Researcher: The target is an MSMEG_6728 family protein from Actinomycetes: MQTFLPVPDLRASARALDSKRLGKQRIETLQIMRALTVPGYGWQHHPAVRMWRGYRPAVMAYQRETCDAWTDRGYADTCLEKTEAALALDPEDAAR

The starting antibody Fv, numbered sequentially along its heavy (H:) and light (L:) chains, is: VH: QVQLVQSGAELKKPGASVKLSCKASGYTFTDYADSWVKQATGQGLEWIGEINTQDGVTYYNEKFKGRATLTADKSTSTAYMELRSLRSEDSAVYFCARYDYASDDYIWGTGTTVTVSS VL: DIQMTQSPSSLSASVGDRVTITCKASDHIFEFLAWYQQKPGQAPRLLISGASTLQTGVPSRFSGSGTGKDYTLTISSLQPEDFATYYCQQTYSDTETFGGGTKVEIK

Predicted structure:
């Protein structure tokens, strides 16, 4: 998660990304949520995943901003609904 | 049937420049990423760079940075790669590949052969 | 730059064989991995995107798997039309890279 920021205006952060980086960020954020909520998901021990453990609402909030920025540029998006589905599998912050 | 039509073969001398084109046929791309890939005879694929027409941002393989320039004309759905200071090792087929953000399609062009000989 | 090490560089197999090709990235690429098939004199054809997403029109005998740094293309039952060179490509970093290729020859 090279573009996640600890304190930023999430909307501004998402919209500062060029289209190449914004497209990747949407997919990476989905993968982070899956790593946080799906048992046995492949990179659950990755530092980026560990950084967000216990902060699933913030991950989801950032994903809403990145996907909104994406669709505002006229692109189709399926990452938002997939990320919401992954969050719904374990919506509570898990014990670390 | 969507195709990327690339410009015709080029024969160049060392030190010259070449400008290759890549145009969509049968479909108009308005916002896309266009990538360029080199393949010398009997060799693998080497990524050169990419231009995104939505924001104009380019990325280059460092090997080609300073010699390659990517541009695009959205009104004609045409992308260009100019390669300067040609050398014999630049002899290759050059492909364009295009990602259409609206349709999630990824399409390759037919390739352009560039021959650099003294 | 993220280097992609593709193995093997070539292989010979019979029709019906299971074929496995691997790519290892020098850093995590978060499943931003594509697989291509290329036949002589043709442009590459995208088979798999996102490490495991099969492209429309690609036969179901092709599959992709992997995560982190290690990725695999599998052809479950090799067919005569599968004689080609296969490439992986990481699309995670701003500067993308291809693997060295795997030439699949039919015995």
């Amino acid at each position: 998660m090279q573009t996640f920021l600890p304190v930023p205006d999430l909307r501004a952060s998402a919209r500062a990304l060029d289209s190449k980086r914004l497209g990747k960020q949407r997919i990476e954020t989905l993968q982070i949520m899956r790593a946080l909520t799906v048992p046995g998901y492949g990179w659950q021990h990755h530092p980026a995943v560990r950084m967000w453990r216990g902060y699933r609402p913030a991950v989801m909030a950032y994903q809403r901003e990145t996907c909104d920025a994406w669709t505002d540029r006229g692109y189709a998006d399926t990452c938002l609904e997939k990320t919401e589905a992954a969050l719904a599998l374990d919506p509570e912050d898990a014990a670390r | 049937q969507v195709q990327l039509v690339q410009s015709g073969a080029e024969l160049k001398k060392p030190g010259a420049s070449v400008k290759l084109s890549c145009k969509a046929s049968g479909y108009t791309f308005t916002d896309y990423a266009d990538s360029w890939v080199k393949q010398a005879t009997g060799q693998g694929l080497e990524w050169i760079g990419e231009i995104n027409t939505q924001d104009g941002v380019t990325y280059y393989n460092e090997k080609f940075k300073g010699r390659a320039t990517l541009t695009a004309d959205k009104s004609t759905s045409t992308a260009y790669m100019e390669l300067r200071s040609l050398r014999s090792e630049d002899s290759a087929v050059y492909f364009c590949a295009r990602y259409d953000y609206a349709s999630d399609d990824y399409i390759w062009g037919t390739g352009t052969t560039v021959t650099v000989s003294s | 730059d993220i280097q992609m090490t593709q193995s093997p560089s070539s292989l010979s197999a019979s029709v019906g064989d299971r074929v496995t090709i691997t790519c290892k990235a020098s850093d995590h690429i978060f499943e931003f991995l594509a697989w291509y098939q290329q036949k002589p004199g043709q442009a590459p054809r995208l088979l798999i995107s996102g490490a495991s997403t099969l492209q429309t029109g690609v036969p179901s005998r092709f599959s992709g798997s992997g995560t982190g740094k290690d990725y695999t293309l599998t052809i479950s039952s090799l067919q005569p039309e599968d004689f080609a060179t296969y490439y992986c490509q990481q699309t995670y970093s701003d500067t993308e890279t291809f693997g060295g290729g795997t030439k699949v020859e039919i015995k």

Modeller: Every structure here, and every rise, fall or standstill in binding, is computed rather than measured.

Researcher: Does H:Y101R make a stronger binder, a weaker one, or no change?

Modeller: A much weaker one, by prediction. In CDR-H3, H:Y101 rests against target W70 and Y75, whereas the arginine candidate has no reliable placement. A flexible, charged side chain probably replaces that aromatic packing poorly.

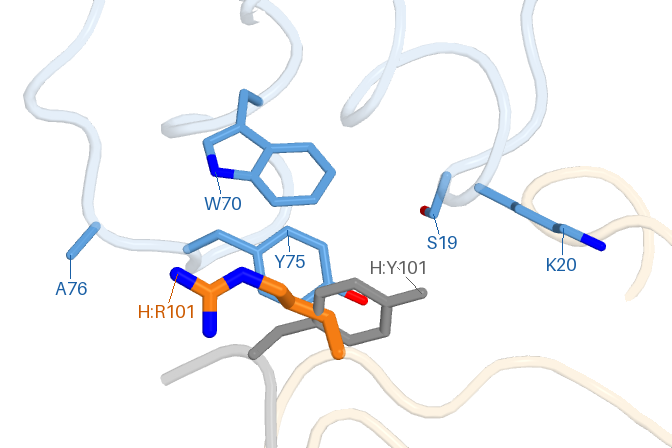
H:Y101R near target W70 and Y75, with the old side chain gray, the new one orange and target residues blue. The close-ups each come from a single predicted structure, whose polar contacts are dashed; the discussion ignores those that don't recur across predictions.

Researcher: Are H:Y59N and L:E31Q together favourable or unfavourable?

Modeller: Unfavourable, the model says. H:Y59 in CDR-H2 hydrogen-bonds to target D18 and R21 and lies against D18 and K20, while L:E31 in CDR-L1 only grazes the target. The candidate's binding mode is uncertain. Losing the tyrosine's reach is a plausible cause, but the substitutions cannot be separated.

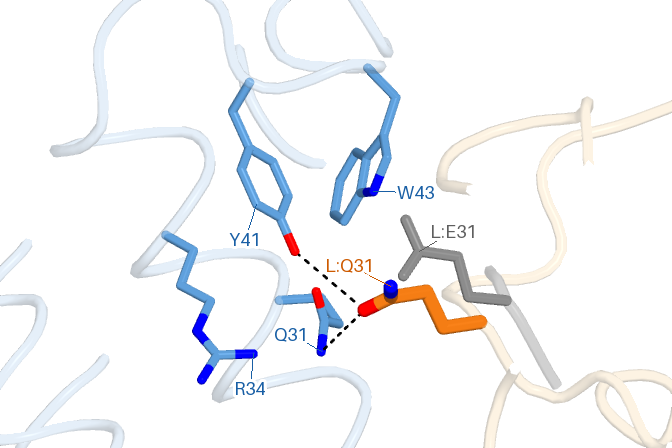
L:E31Q with target Q31, Y41 and W43.

Researcher: Is H:E50R expected to keep, gain or lose binding?

Modeller: It is expected to lose binding. H:E50 in CDR-H2 forms a salt bridge with target K20, and no dependable complex emerges with arginine. Reversing the charge presumably turns attraction into repulsion.

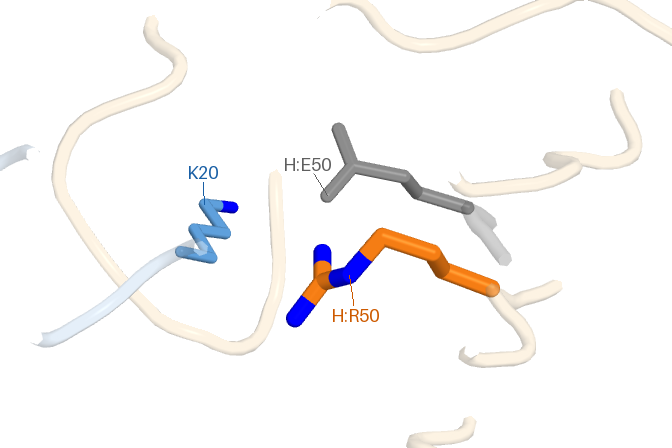
H:E50R beside target K20.

Researcher: Is H:Y101W an improvement or a regression?

Modeller: Neither; it is predicted to perform on par. Tryptophan keeps the packing against target W70 and Y75, suggesting that a large aromatic ring suits this spot. It also reaches S19 and K20, without evident benefit, so tyrosine stays.

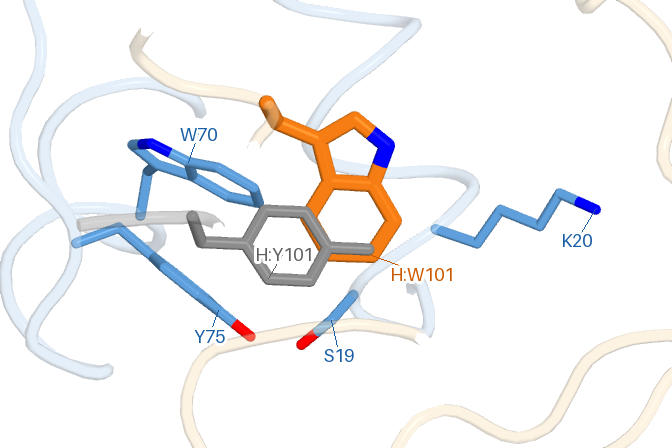
H:Y101W among target S19, K20, W70 and Y75.

Researcher: Is H:Y59W with L:T91R bad news for binding?

Modeller: Yes, predicted binding suffers. Tryptophan lacks the hydroxyl of H:Y59, which bonds to target D18 and R21. In CDR-L3, L:T91 bonds through its backbone to target K24, so arginine could bring like charges together. Either might matter, and the new arrangement is too uncertain to tell.

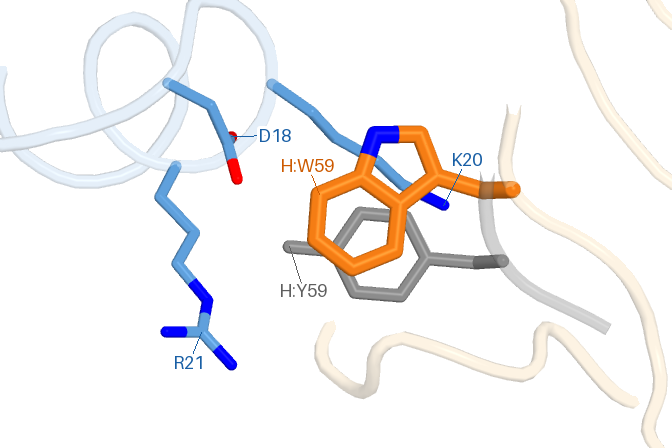
H:Y59W near target D18, K20 and R21.

Researcher: Do L:F32Y and L:Y92F improve affinity?

Modeller: No, predicted affinity drops sharply, with no trustworthy docking. L:F32 in CDR-L1 sits against target K24 and I27, and L:Y92 in CDR-L3 hydrogen-bonds to target E28. One substitution adds a hydroxyl to a packing surface and the other removes a bonding one; either could be costly.

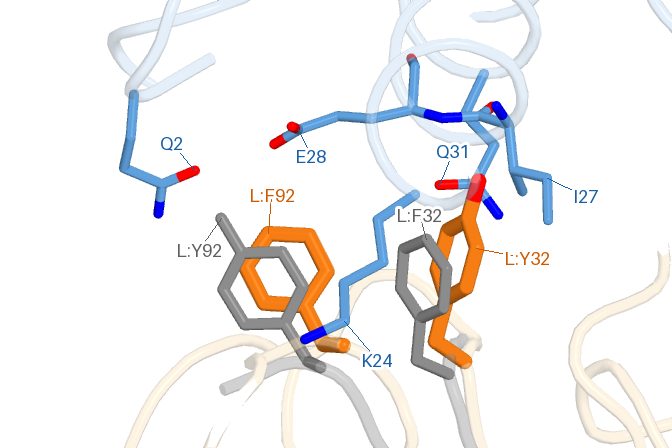
L:F32Y and L:Y92F laid onto the earlier pose, near target K24, I27 and E28.

Researcher: Where does L:F30M fall: stronger, weaker or unchanged?

Modeller: Stronger in the prediction, making it the current lead. This CDR-L1 methionine keeps phenylalanine's packing on target E28, W43 and H46 and its backbone bond to Q31, while L:Y92 gains packing on E28. A flexible hydrophobic chain may fit more comfortably, though such similar contacts explain little.

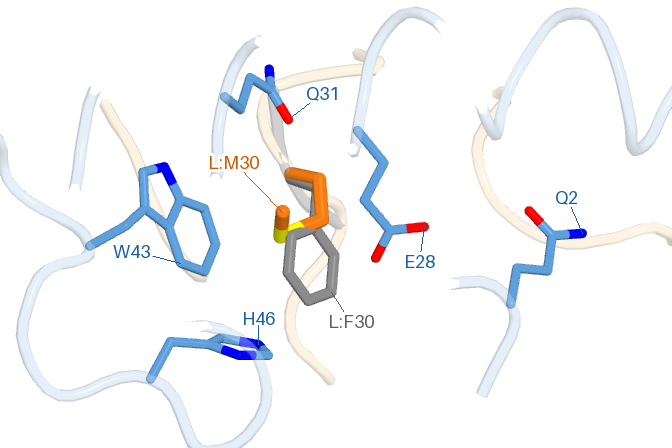
L:F30M among target E28, Q31, W43 and H46.

Researcher: Is H:A102N favourable or unfavourable?

Modeller: It is computed to be favourable and joins L:F30M in the current lead. Alanine in CDR-H3 merely brushes target A76. Asparagine hydrogen-bonds to R26 and the backbone of A76 and T78, and nestles against D77 and T78. Its amide can both donate and accept bonds, which likely suits this loop. The binder also shifts: H:Y101 bonds to target R26, and H:Y99 and H:D104 engage K24, while H:Q54 loses its bond to S19.

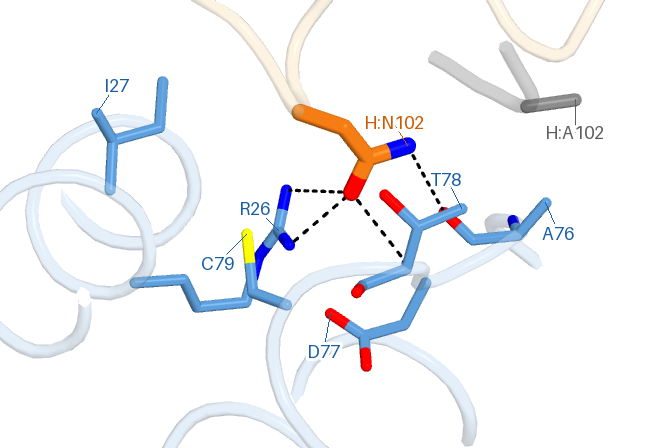
H:A102N with target R26, A76, D77 and T78.

Researcher: Should H:Q54Y plus L:E96D keep, gain or lose binding?

Modeller: They are predicted to lose a great deal. Position H:54 in CDR-H2 stops packing on target Y75. In CDR-L3, L:E96 forms salt bridges with both K20 and K24 of the target, but the shorter aspartate holds only K20. H:N102 also loses part of its grip on the loop. Neither substitution can be singled out.

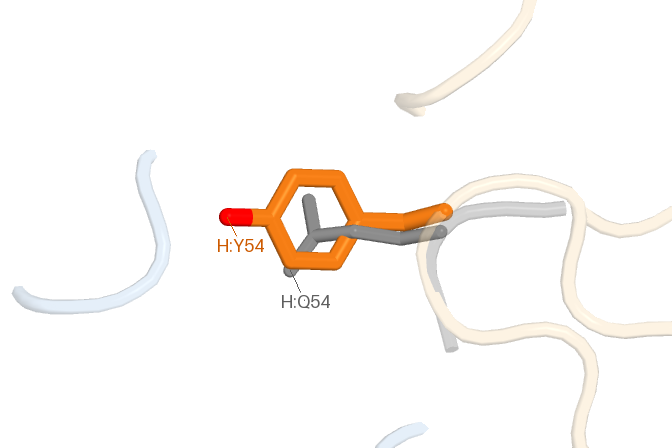
H:Q54Y, with no target residue close enough to draw.

Researcher: Against the current lead, is L:F32L an improvement or a regression?

Modeller: A large predicted regression. L:F32 now lies against target K24 and E28, and leucine retains only K24. The broad, flat ring seems to cover this helix in a way a smaller, branched side chain cannot.

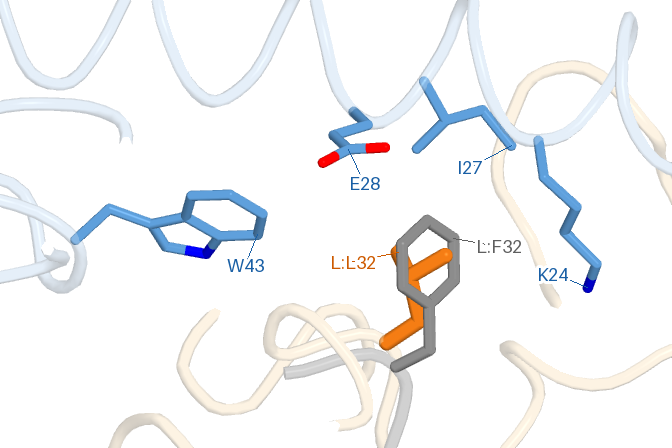
L:F32L near target K24, I27 and E28.

Researcher: Does the pair H:D31G and L:D94G spell trouble?

Modeller: No, predicted binding rises, and both enter the current lead. In the shifted complex, L:D94 of CDR-L3 sits near target D18, another negative charge. Glycine removes that pairing and keeps the backbone bond to K20. Position H:31 in CDR-H1 is marginal before and after. H:Y101 gains target G23 and L:E31 bonds to H46, although H:D104 loses its salt bridge to K24. Relief of repulsion is plausible, but the credit belongs to the pair.

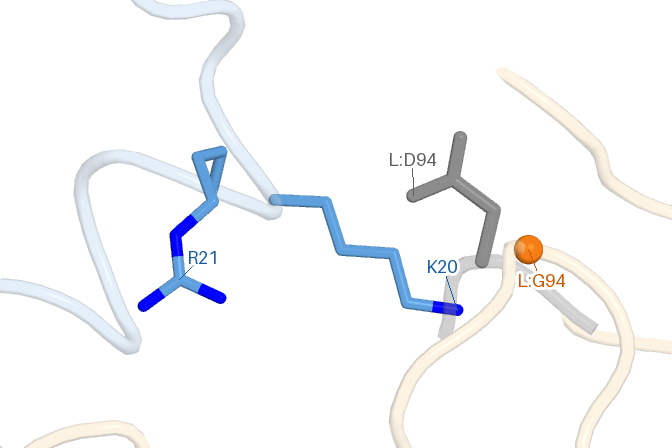
L:D94G beside target K20 and R21.

Researcher: Does H:G31N raise affinity?

Modeller: No, modelled affinity falls. Glycine skims target Y75 and asparagine skims G74, so direct contacts say little. Elsewhere, contacts with K24 return, but H:Y101 leaves G23 and L:E31 leaves H46, hinting at an indirect effect on how the binder sits.

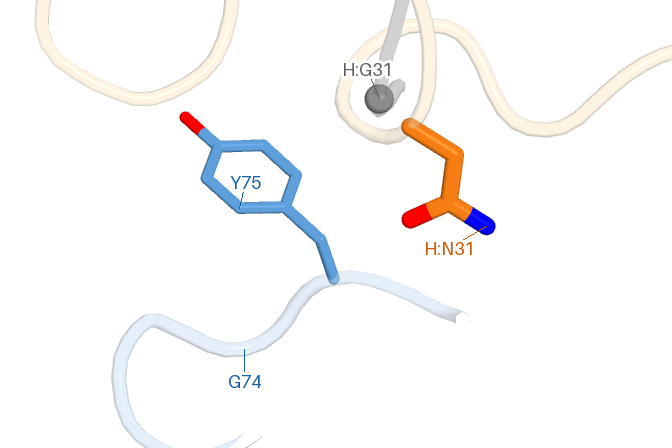
H:G31N near target G74 and Y75.

Researcher: Is the candidate with H:D55S and H:D104Y stronger, weaker or the same?

Modeller: Far weaker, as modelled. H:D55 in CDR-H2 lightly touches target S19 and Y75, and serine makes no lasting contact. In CDR-H3, tyrosine gives up H:D104's packing on target I27 for a bond to R26 and packing on W70. The binder docks differently, so those new contacts are not simple additions to the old interface.

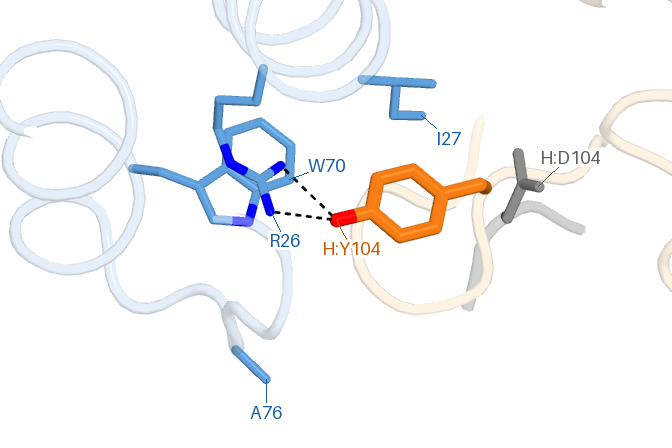
H:D104Y with target R26, I27 and W70.

Researcher: Does H:D55Q count as favourable or unfavourable?

Modeller: Strongly unfavourable in the prediction. The longer, neutral glutamine reaches the backbone of target L17 and lies against D18. But the binder moves, H:N52 and H:Q54 let go of target Y75, and H:Y101 leaves G23. Aspartate may help hold CDR-H2 in place.

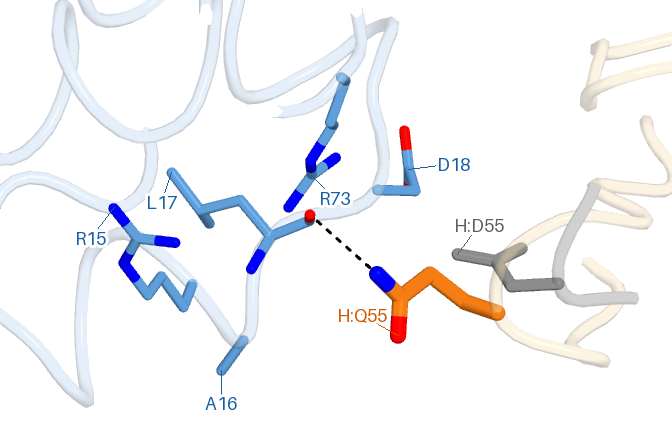
H:D55Q near target L17 and D18.

Researcher: With H:N102G, is binding likely to be kept, gained or lost?

Modeller: A heavy loss is expected. Glycine has no side chain to bond with target R26 or the A76 and T78 backbone, leaving only a faint touch on A76. The binder slides, and H:Y101 loses its R26 bond too. That supports asparagine's role as an anchor.

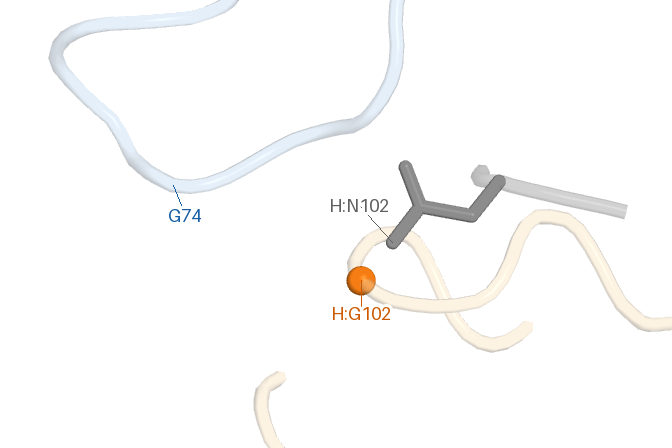
H:N102G near target G74.

Researcher: Is H:D55S alone a step forward or back?

Modeller: A long step back, by prediction, with no convincing binding mode. So serine is damaging even without H:D104Y. The slight contacts of H:D55 with target S19 and Y75 don't explain this; since glutamine also fares badly, the charge or a loop-shaping role may matter.

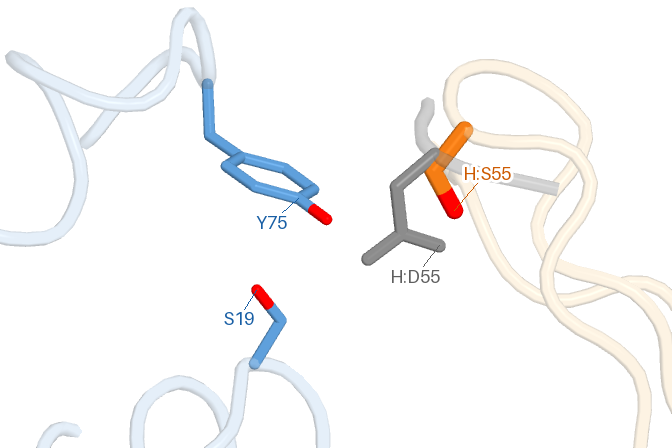
H:D55S laid onto the earlier pose, near target S19 and Y75.

Researcher: Is H:Q54Y with H:D104E bad news?

Modeller: Yes, computed binding suffers badly. Tyrosine packs on target R73 as well as Y75, but the longer glutamate loses H:D104's contact with I27. The binder shifts, bringing H:D55 near the like-charged target D18 and pulling H:Y101 off G23 and R26. Both candidates containing H:Q54Y do poorly, though each carries another substitution.

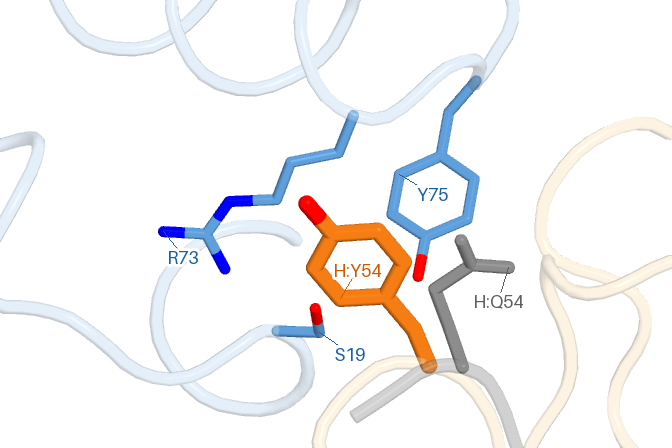
H:Q54Y with target R73 and Y75.

Researcher: Does H:Y101N improve affinity?

Modeller: No, predicted affinity drops steeply. Tyrosine now spans target G23, K24 and W70, with a backbone bond to R26, while asparagine keeps only W70. H:D104 and L:E31 lose contacts too. Together with the arginine and tryptophan candidates, this suggests a need for a large aromatic side chain.

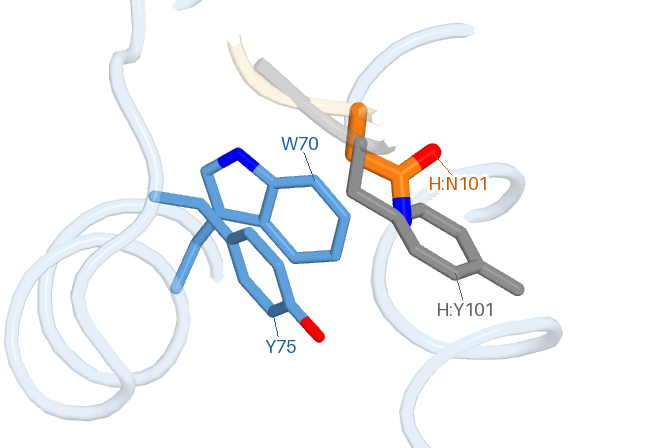
H:Y101N near target W70 and Y75.

Researcher: Which design comes out best overall?

Modeller: The one carrying H:D31G, H:A102N, L:F30M and L:D94G. It is predicted to bind far better than the start, with a confidently modelled interface: VH: QVQLVQSGAELKKPGASVKLSCKASGYTFTGYADSWVKQATGQGLEWIGEINTQDGVTYYNEKFKGRATLTADKSTSTAYMELRSLRSEDSAVYFCARYDYNSDDYIWGTGTTVTVSS VL: DIQMTQSPSSLSASVGDRVTITCKASDHIMEFLAWYQQKPGQAPRLLISGASTLQTGVPSRFSGSGTGKDYTLTISSLQPEDFATYYCQQTYSGTETFGGGTKVEIK

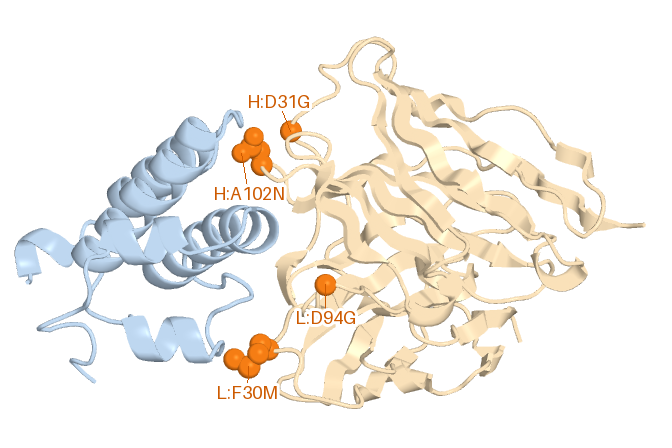
The final complex, with the target pale blue, the binder pale orange and side chains that differ from the start as orange spheres.

Researcher: What does this target want from a binder?

Modeller: The predictions favour acidic partners for its helical lysines: H:E50 for K20, and L:E96 for both K20 and K24. They favour a large aromatic at H:101 against target G23, K24 and W70, and asparagine at H:102 linking R26 to the A76–T78 loop. Phenylalanine at L:32 covers target E28, while H:N52 and H:Q54 hold Y75. Methionine at L:30 and the glycine pair at H:31 and L:94 also help, for less certain reasons.

They argue against reversing the charge at H:50, shrinking H:101, H:102 or L:32, and replacing H:D55, however small its contacts look. More tentatively, keep H:Y59 and H:D104, which change only in paired substitutions, and avoid crowding target D18 with negative charge. New contacts are no guarantee of better predicted binding when they come at the expense of the existing anchors.